# Fitting a helical minibinder to a Flammeovirga redoxin domain

How can a pair of helices cover greasy loops while accommodating the charges beside them? That is the problem posed by this site on a redoxin domain-containing protein from Flammeovirga, where isoleucine, proline and methionine lie near charged side chains and polar backbone groups.

Target sequence: MLQNIELLTSKGEVFRFKEVIHQKLQITFLASCEAKLDVEHLKRLKLAYNTILEKHFYPIVIINCNDTLLQKNIKKLKLPFLVLSDPSARIAKRFNCFLKPIGIIQRSTIWFEENEKQIKKINYMSDVNQHITYLLQL

Starting minibinder, 80 residues: MSEENKERAKKIKELFEKVAEYAEENEGKFKEEILELLSLVKDILQGVFSNLKDPKQKEEFRKLLKEAIKKKKELKKKLQ

The predicted pose of the binder on its target:
Amino acid sequence: MLQNIELLTSKGEVFRFKEVIHQKLQITFLASCEAKLDVEHLKRLKLAYNTILEKHFYPIVIINCNDTLLQKNIKKLKLPFLVLSDPSARIAKRFNCFLKPIGIIQRSTIWFEENEKQIKKINYMSDVNQHITYLLQL
Amino acid sequence: MSEENKERAKKIKELFEKVAEYAEENEGKFKEEILELLSLVKDILQGVFSNLKDPKQKEEFRKLLKEAIKKKKELKKKLQ
């Protein structure tokens, strides 16, 4: 599902998922780059970065905003992981992390084994801590 | 800049309206999920408001925020 997908990074560069498809992935879907809980989520992922790597996951964040707005709002956070722009929520829709009647992202985290084998999906809309700490149960 | 923020405010207001329509169409089903969606949309709106630097834009967003809060209270009351 991810192999042929390309998204823009927060720097406006093209990222191709085929570059990481053979790794274990932690993909986080956020609704905005400005909402308090989404910004807190990013900061918490930064603090948890070494733990994610110790569990051998490659962390990726996909946000429902264009690359220009993404760059403007997240540059100051100095995030050590990949942050991608998905303004049409194309990827979130493919993984059922999008509420079509309303047109909004469900805040979600999906863990994959190598080669896109989905391990677990969680969607806590208001509980950032659960997204961060669930990894410890894997 | 200013036009981008106006479009974003309009989109956020439309999201509140769509959540309200969804709640009415489902007659109280998915009560907890709907309340979480209202919180998400409010959180997005407050985030945009907090990042505005121009006082005129902040005032325009404050009016939209007041409308959104009123709609949220009305819908929350209906869901109780």

All structures and effects on binding here come from a computer model's assessment of the interface, not from measurement.

Initially, the binder's first helix runs along the target's P101–I104 loop and reaches target E34 and L69. Its second helix meets the same loop, along with target A31–L37, N73, R107 and M125. Each step alters the parent, meaning the best design so far, and is compared with it.

## 1. E4K/D43M

E4K/D43M is expected to weaken binding greatly, so the parent stays. Binder E4 only grazes target L69, whereas binder D43 hydrogen-bonds to the backbone of target K36 and L37 and forms a salt bridge with R107. The variant cannot be placed reliably. Methionine's lack of a carboxylate is a plausible cause, though E4K may contribute.

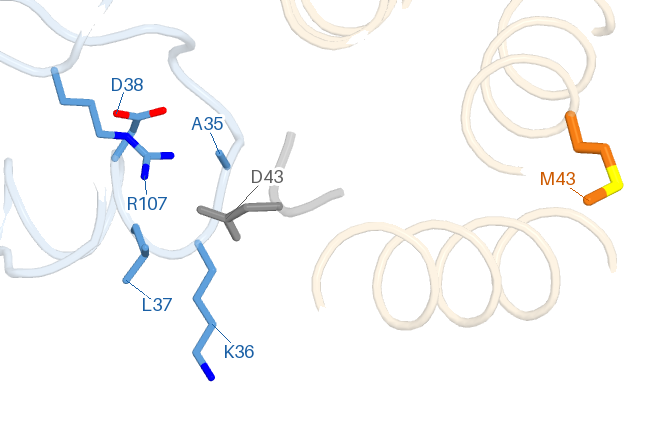
D43M overlaid on the parent's pose, with the old side chain gray, the new one orange, and target A35, K36, L37, D38 and R107 blue. Here and below, any dashes link polar atoms that lie close in one sampled model; the text goes by what most predictions agree on, which may be fewer bonds.

## 2. E36K

When you put E36K into the binder, predicted affinity falls, and the change is dropped. Binder E36, on helix 2, rests against target M125. The lysine variant has no dependable pose, so the contacts cannot show why reversing the charge hurts.

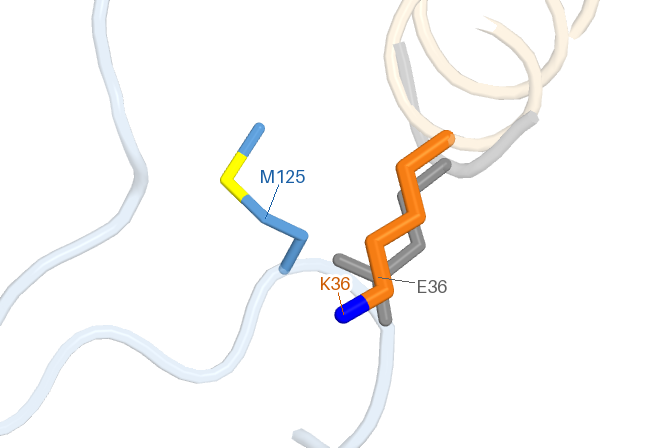
E36K overlaid on the parent's pose, beside target M125.

## 3. K10E/S50N

After K10E/S50N, modelled binding improves, and this variant becomes the parent. Neither position touches the target consistently, before or after. Elsewhere, binder L37 loses target L99 and binder L40 loses target R107, which does not explain the gain.

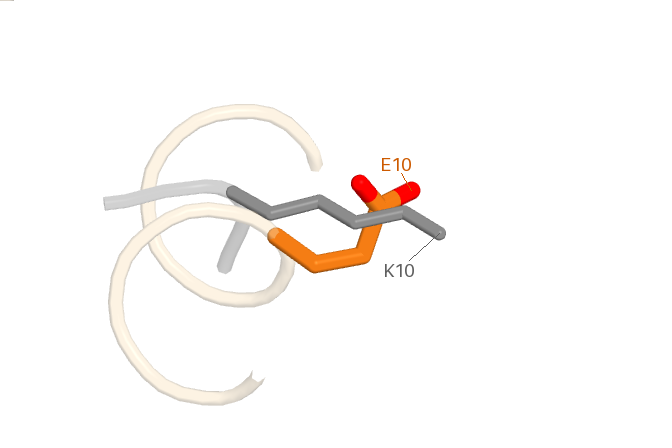
K10E, with no target residue close enough to draw.

## 4. E36Q

Following E36Q, the binder is predicted to hold the target less tightly. In the current parent, E36 hydrogen-bonds to target S126. Glutamine instead lies against target M125, while binder L37 regains target L99. Losing the bond or the charge may be the cost in this setting. The parent is retained.

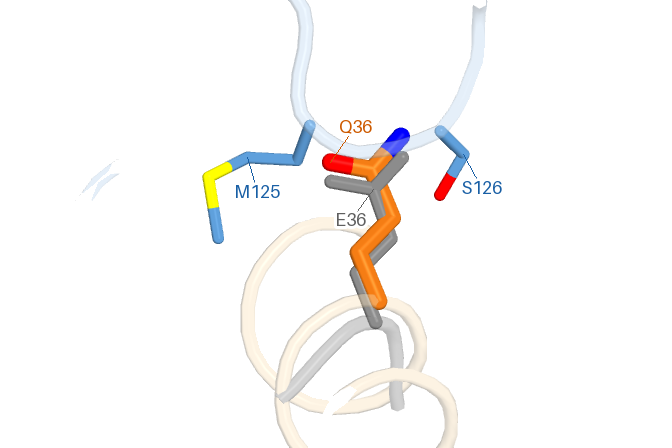
E36Q with target M125 and S126.

## 5. E33F/E36Q/F49Y

E33F/E36Q/F49Y is expected to improve binding, and all three changes carry forward. Binder E33 hardly reaches target L99, but phenylalanine packs against it. Binder Q36 now both touches target M125 and hydrogen-bonds to S126, while position 49 makes no lasting contact.

Pairing a ring with leucine is a reasonable explanation, although E33F is not tested alone. Notice that E36Q, unfavorable by itself, can belong to a favorable combination.

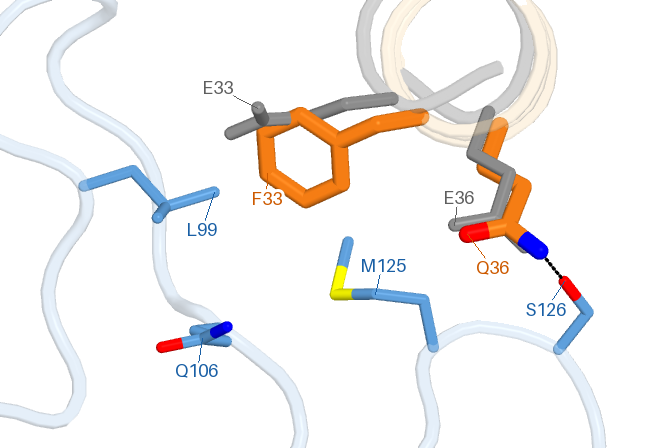
E36Q and E33F with target L99, Q106, M125 and S126.

## 6. Y22W/L40F

With Y22W/L40F in the binder, computed affinity falls sharply, and both changes are discarded. Binder Y22 covers target P101 and I102, and binder L40 sits against target A31 and I104. No trustworthy pose emerges for the variant, perhaps because one or both larger side chains lack room.

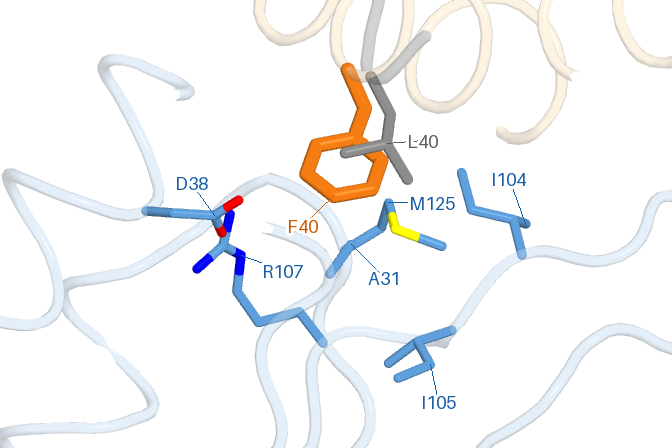
L40F with target A31, D38, I104, I105, R107 and M125.

## 7. L37V

Predicted binding after L37V improves, giving a new parent. On helix 2, valine keeps leucine's contact with target I102, so the shorter side chain appears sufficient. Binder D43 meanwhile loses its packing against target A35 and K36 and its bond to the K36 backbone. These contacts offer no clear reason for the improvement.

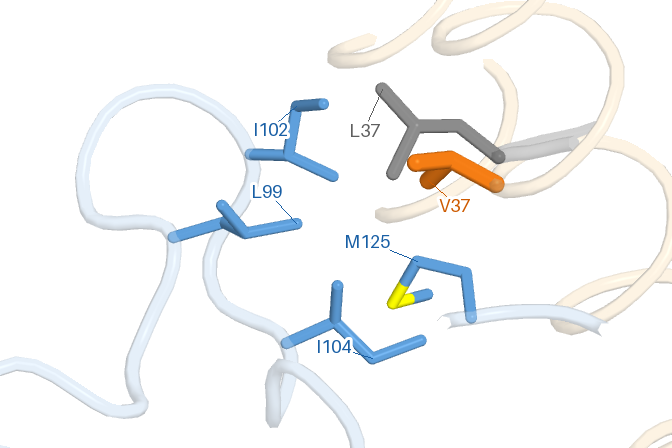
Binder change L37V with target L99, I102, I104 and M125.

## 8. Y22L

Following Y22L, the binder is expected to bind far less tightly, so tyrosine stays. Its ring spans target P101 and I102, whereas leucine reaches only I102. Binder V19 also loses target I102 and binder N51 loses its bond to target N73, although binder D43 regains target A35. The broad ring may help seat the whole binder.

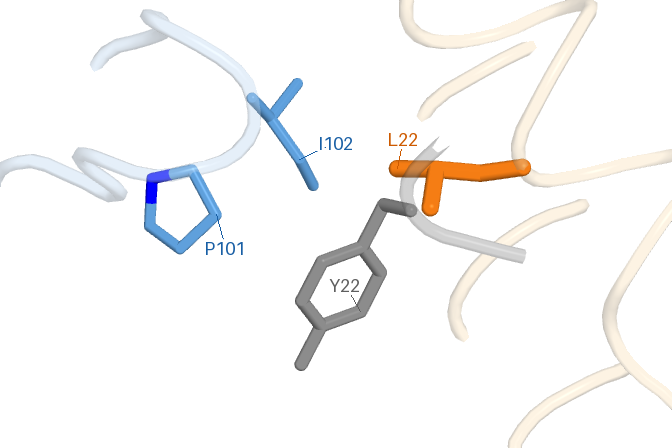
Y22L with target P101 and I102.

## 9. L15D/V41I

L15D/V41I is predicted to weaken binding severely and is set aside. Binder L15 nestles against target I102, G103 and I104, while binder V41 only brushes I104. The variant's placement is uncertain. Burying aspartate against a greasy loop probably carries a high cost in lost hydration, but the two changes are not separated.

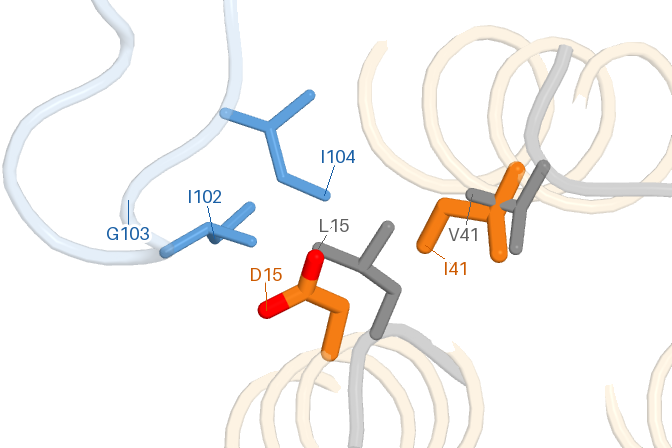
L15D and V41I with target I102, G103 and I104.

## 10. L15Y/D43E

When you introduce L15Y/D43E, modelled affinity drops, and the parent stands. Binder Y15 keeps target G103 and I104 but misses I102. Binder E43 touches target A35 and bonds to the backbone of K36 and L37, which this parent's D43 only skims, and binder Q36 gains a bond to target S126.

However, binder Y22 loses target I102 and binder L40 loses target I104. The added hydrogen bonds seem not to repay the lost nonpolar packing.

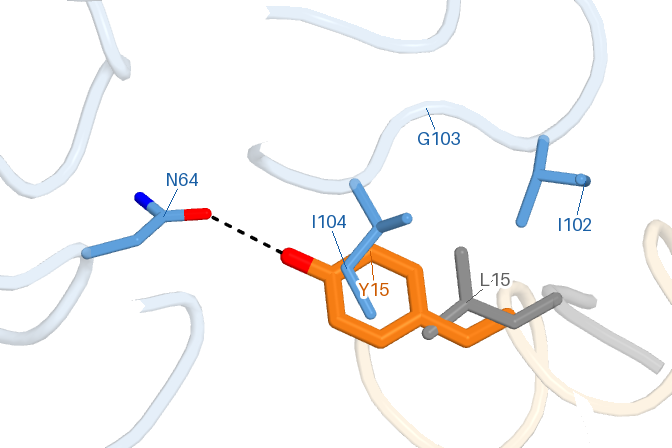
L15Y with target N64, I102, G103 and I104.

## 11. N51S

After N51S, computed binding deteriorates markedly, so asparagine remains. Binder N51 hydrogen-bonds to target E34 and N73. Serine keeps no stable contact, probably because it is too short. Binder V19 also loses target I102, and new contacts from binder R8, Q36 and D43 evidently do not compensate.

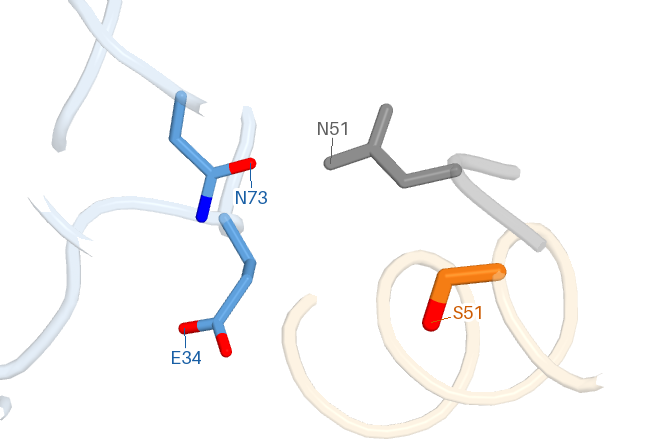
N51S with target E34 and N73.

## 12. I44F/V48K

Following I44F/V48K, the predicted grip on the target is much looser, and neither change is kept. Binder I44 packs against target S32, and binder V48 just reaches target E34. Lysine near glutamate might look attractive, yet the variant finds no convincing pose. Crowding by the new ring is one possible reason.

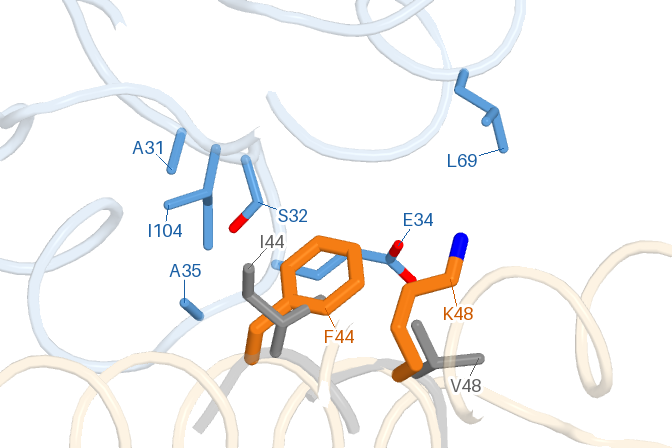
I44F and V48K overlaid on the parent's pose, with target A31, S32, E34, A35, L69 and I104.

## 13. V19L/V37A

V19L/V37A is expected to weaken binding substantially, leaving the parent in place. Both binder valines touch target I102. Leucine preserves that contact, but alanine gives it up and merely grazes target I104. Binder K18 also loses I102, and binder N51 loses its bond to target N73. Extra bulk on one helix apparently cannot replace bulk removed from the other.

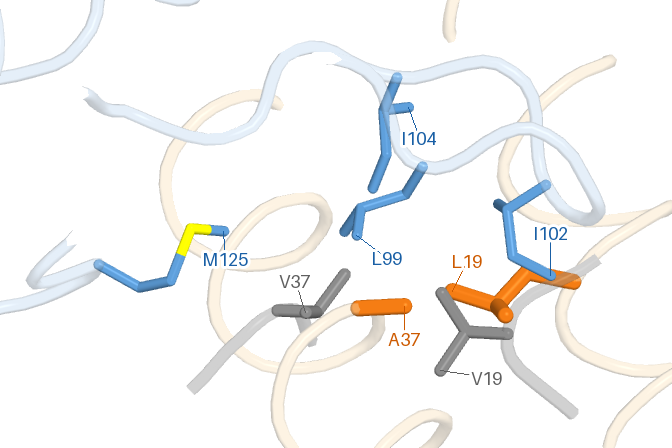
V37A and V19L with target L99, I102, I104 and M125.

## 14. R8K

Put R8K into the binder and predicted affinity falls steeply, so arginine is retained. On helix 1, R8 forms a salt bridge with target E34 and lies against L69. Lysine keeps the charge but yields no reliable pose, suggesting that arginine's reach or its flat, hydrogen-bonding guanidinium group matters.

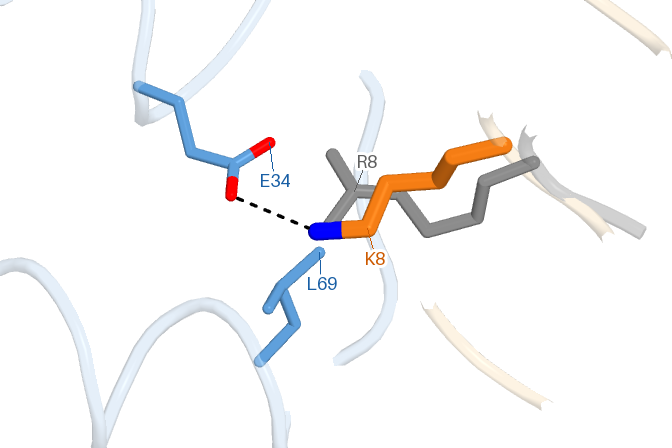
R8K with target E34 and L69.

## 15. F33E/V48P

Modelled binding after F33E/V48P deteriorates greatly, and the pair is rejected. Binder F33 covers target L99 and M125, while binder V48 has only slight contact with target E34. The variant has no well-defined pose. Either change could be responsible, since glutamate puts charge against a nonpolar patch and proline tends to disrupt helices.

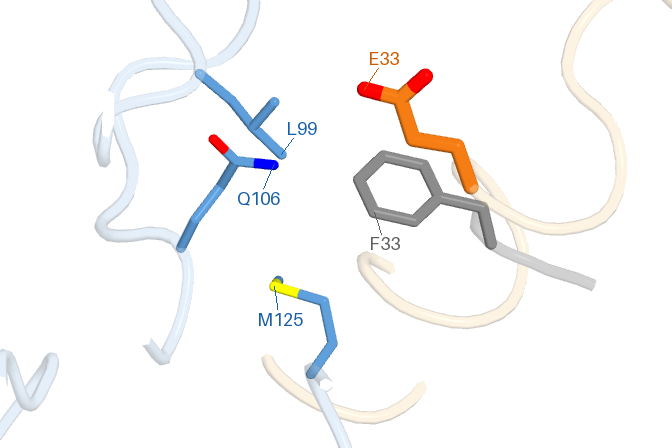
F33E with target L99, Q106 and M125.

## 16. L45G/V48I

Following L45G/V48I, the binder is predicted to bind more tightly, and it becomes the parent. Binder position 45 has no persistent target contact either way, and I48, like valine, only skims target E34. Binder D43 gains packing with target A35 and L37 and a bond to the latter's backbone, while binder Y22 loses target I102.

Helix 2 may settle differently, but this is an inference. Glycine usually destabilizes helices, so the result is hard to anticipate.

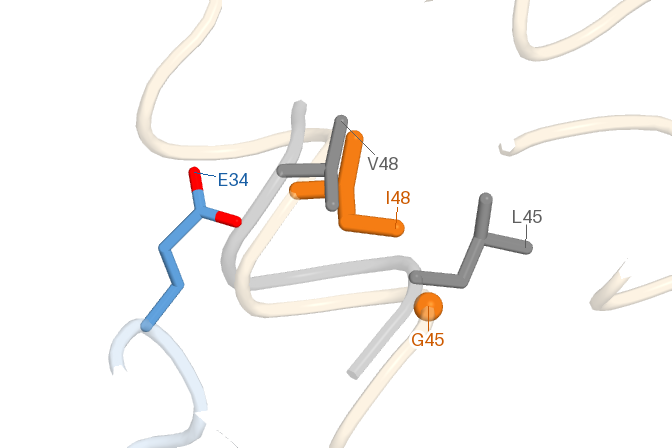
V48I and L45G with target E34.

## 17. K18F/G47I

K18F/G47I is expected to weaken binding drastically and is not carried forward. Binder K18 leans on target I102, and binder G47 lightly touches target E34 and A35. The variant cannot be positioned with confidence. Isoleucine may obstruct a close approach that glycine allows, though K18F could also be responsible.

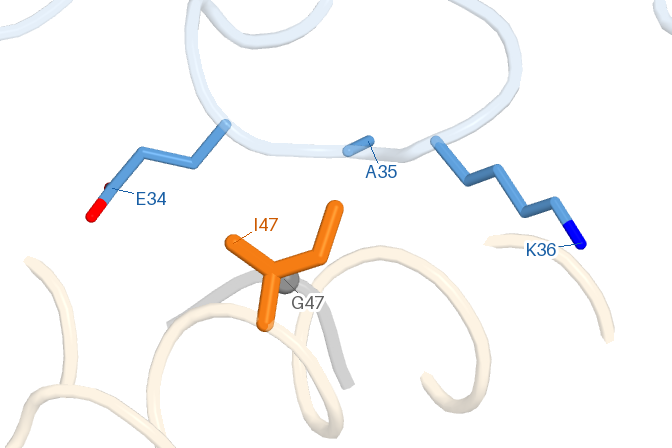
G47I overlaid on the parent's pose, with target E34, A35 and K36.

## 18. L15V/D43F

When you introduce L15V/D43F, computed affinity plunges, and the parent is kept. Binder L15 covers target I102–I104. Binder D43, despite the nearby like charge of target D38, bonds to the backbone of target K36 and L37 and pairs with R107. No credible pose remains. Phenylalanine cannot make those polar bonds, and valine may fall short of the loop.

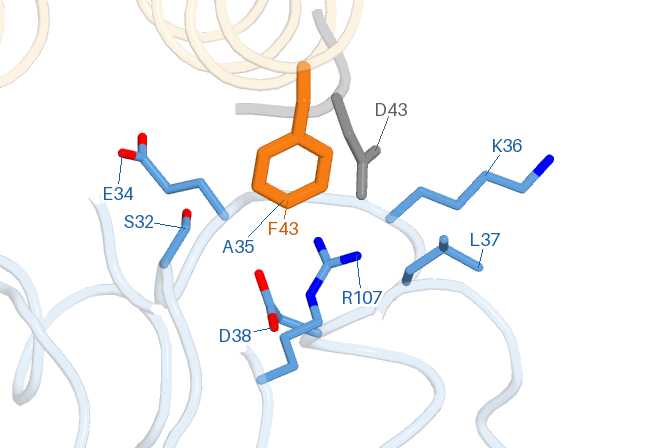
D43F overlaid on the parent's pose, with target S32, E34, A35, K36, L37, D38 and R107.

## The resulting design

The best design comes from step 16 and carries K10E/E33F/E36Q/L37V/L45G/V48I/F49Y/S50N. It is predicted to bind far better than the start, with a confidently modelled interface.

Final sequence: MSEENKERAEKIKELFEKVAEYAEENEGKFKEFILQVLSLVKDIGQGIYNNLKDPKQKEEFRKLLKEAIKKKKELKKKLQ

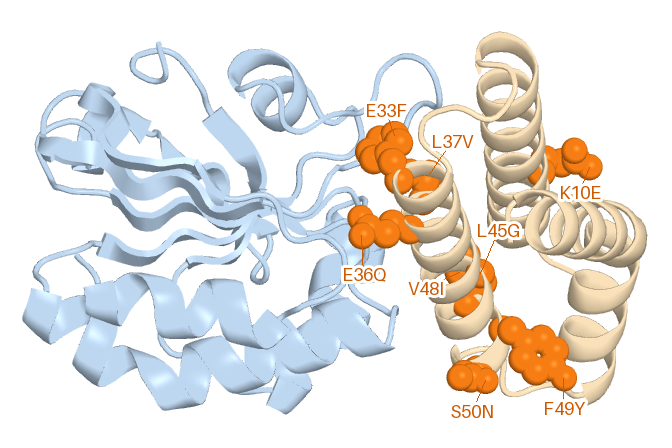
The final complex, with the target pale blue, the binder pale orange and side chains that differ from the start as orange spheres.

## What this target wants from a binder

The predictions favor closely fitted nonpolar packing around the target's P101–I104 loop, supplied by binder L15, K18, V19, Y22, V37, L40 and I44. Single changes support tyrosine over leucine at 22 and valine over leucine at 37. Nearby, binder F33 and Q36 cover the target's L99/M125 patch, although their support comes only from combined changes.

On the polar side, the predictions favor binder arginine at 8 for target E34, and asparagine at 51 for target E34 and N73. Even conservative replacements at these positions are very costly. Aspartate at binder position 43 appears to suit target R107 and the K36–L37 backbone, but it is never changed alone.

The predictions argue against lysine at binder position 36. With less certainty, because the changes come in pairs, they also discourage acids at 15 or 33, alanine at 37, nonpolar residues at 43, extra bulk at 40, 44 or 47, and proline or lysine at 48. The predicted gains come from a modest trim and from changes at or beyond the interface's edge, with the polar anchors left in place.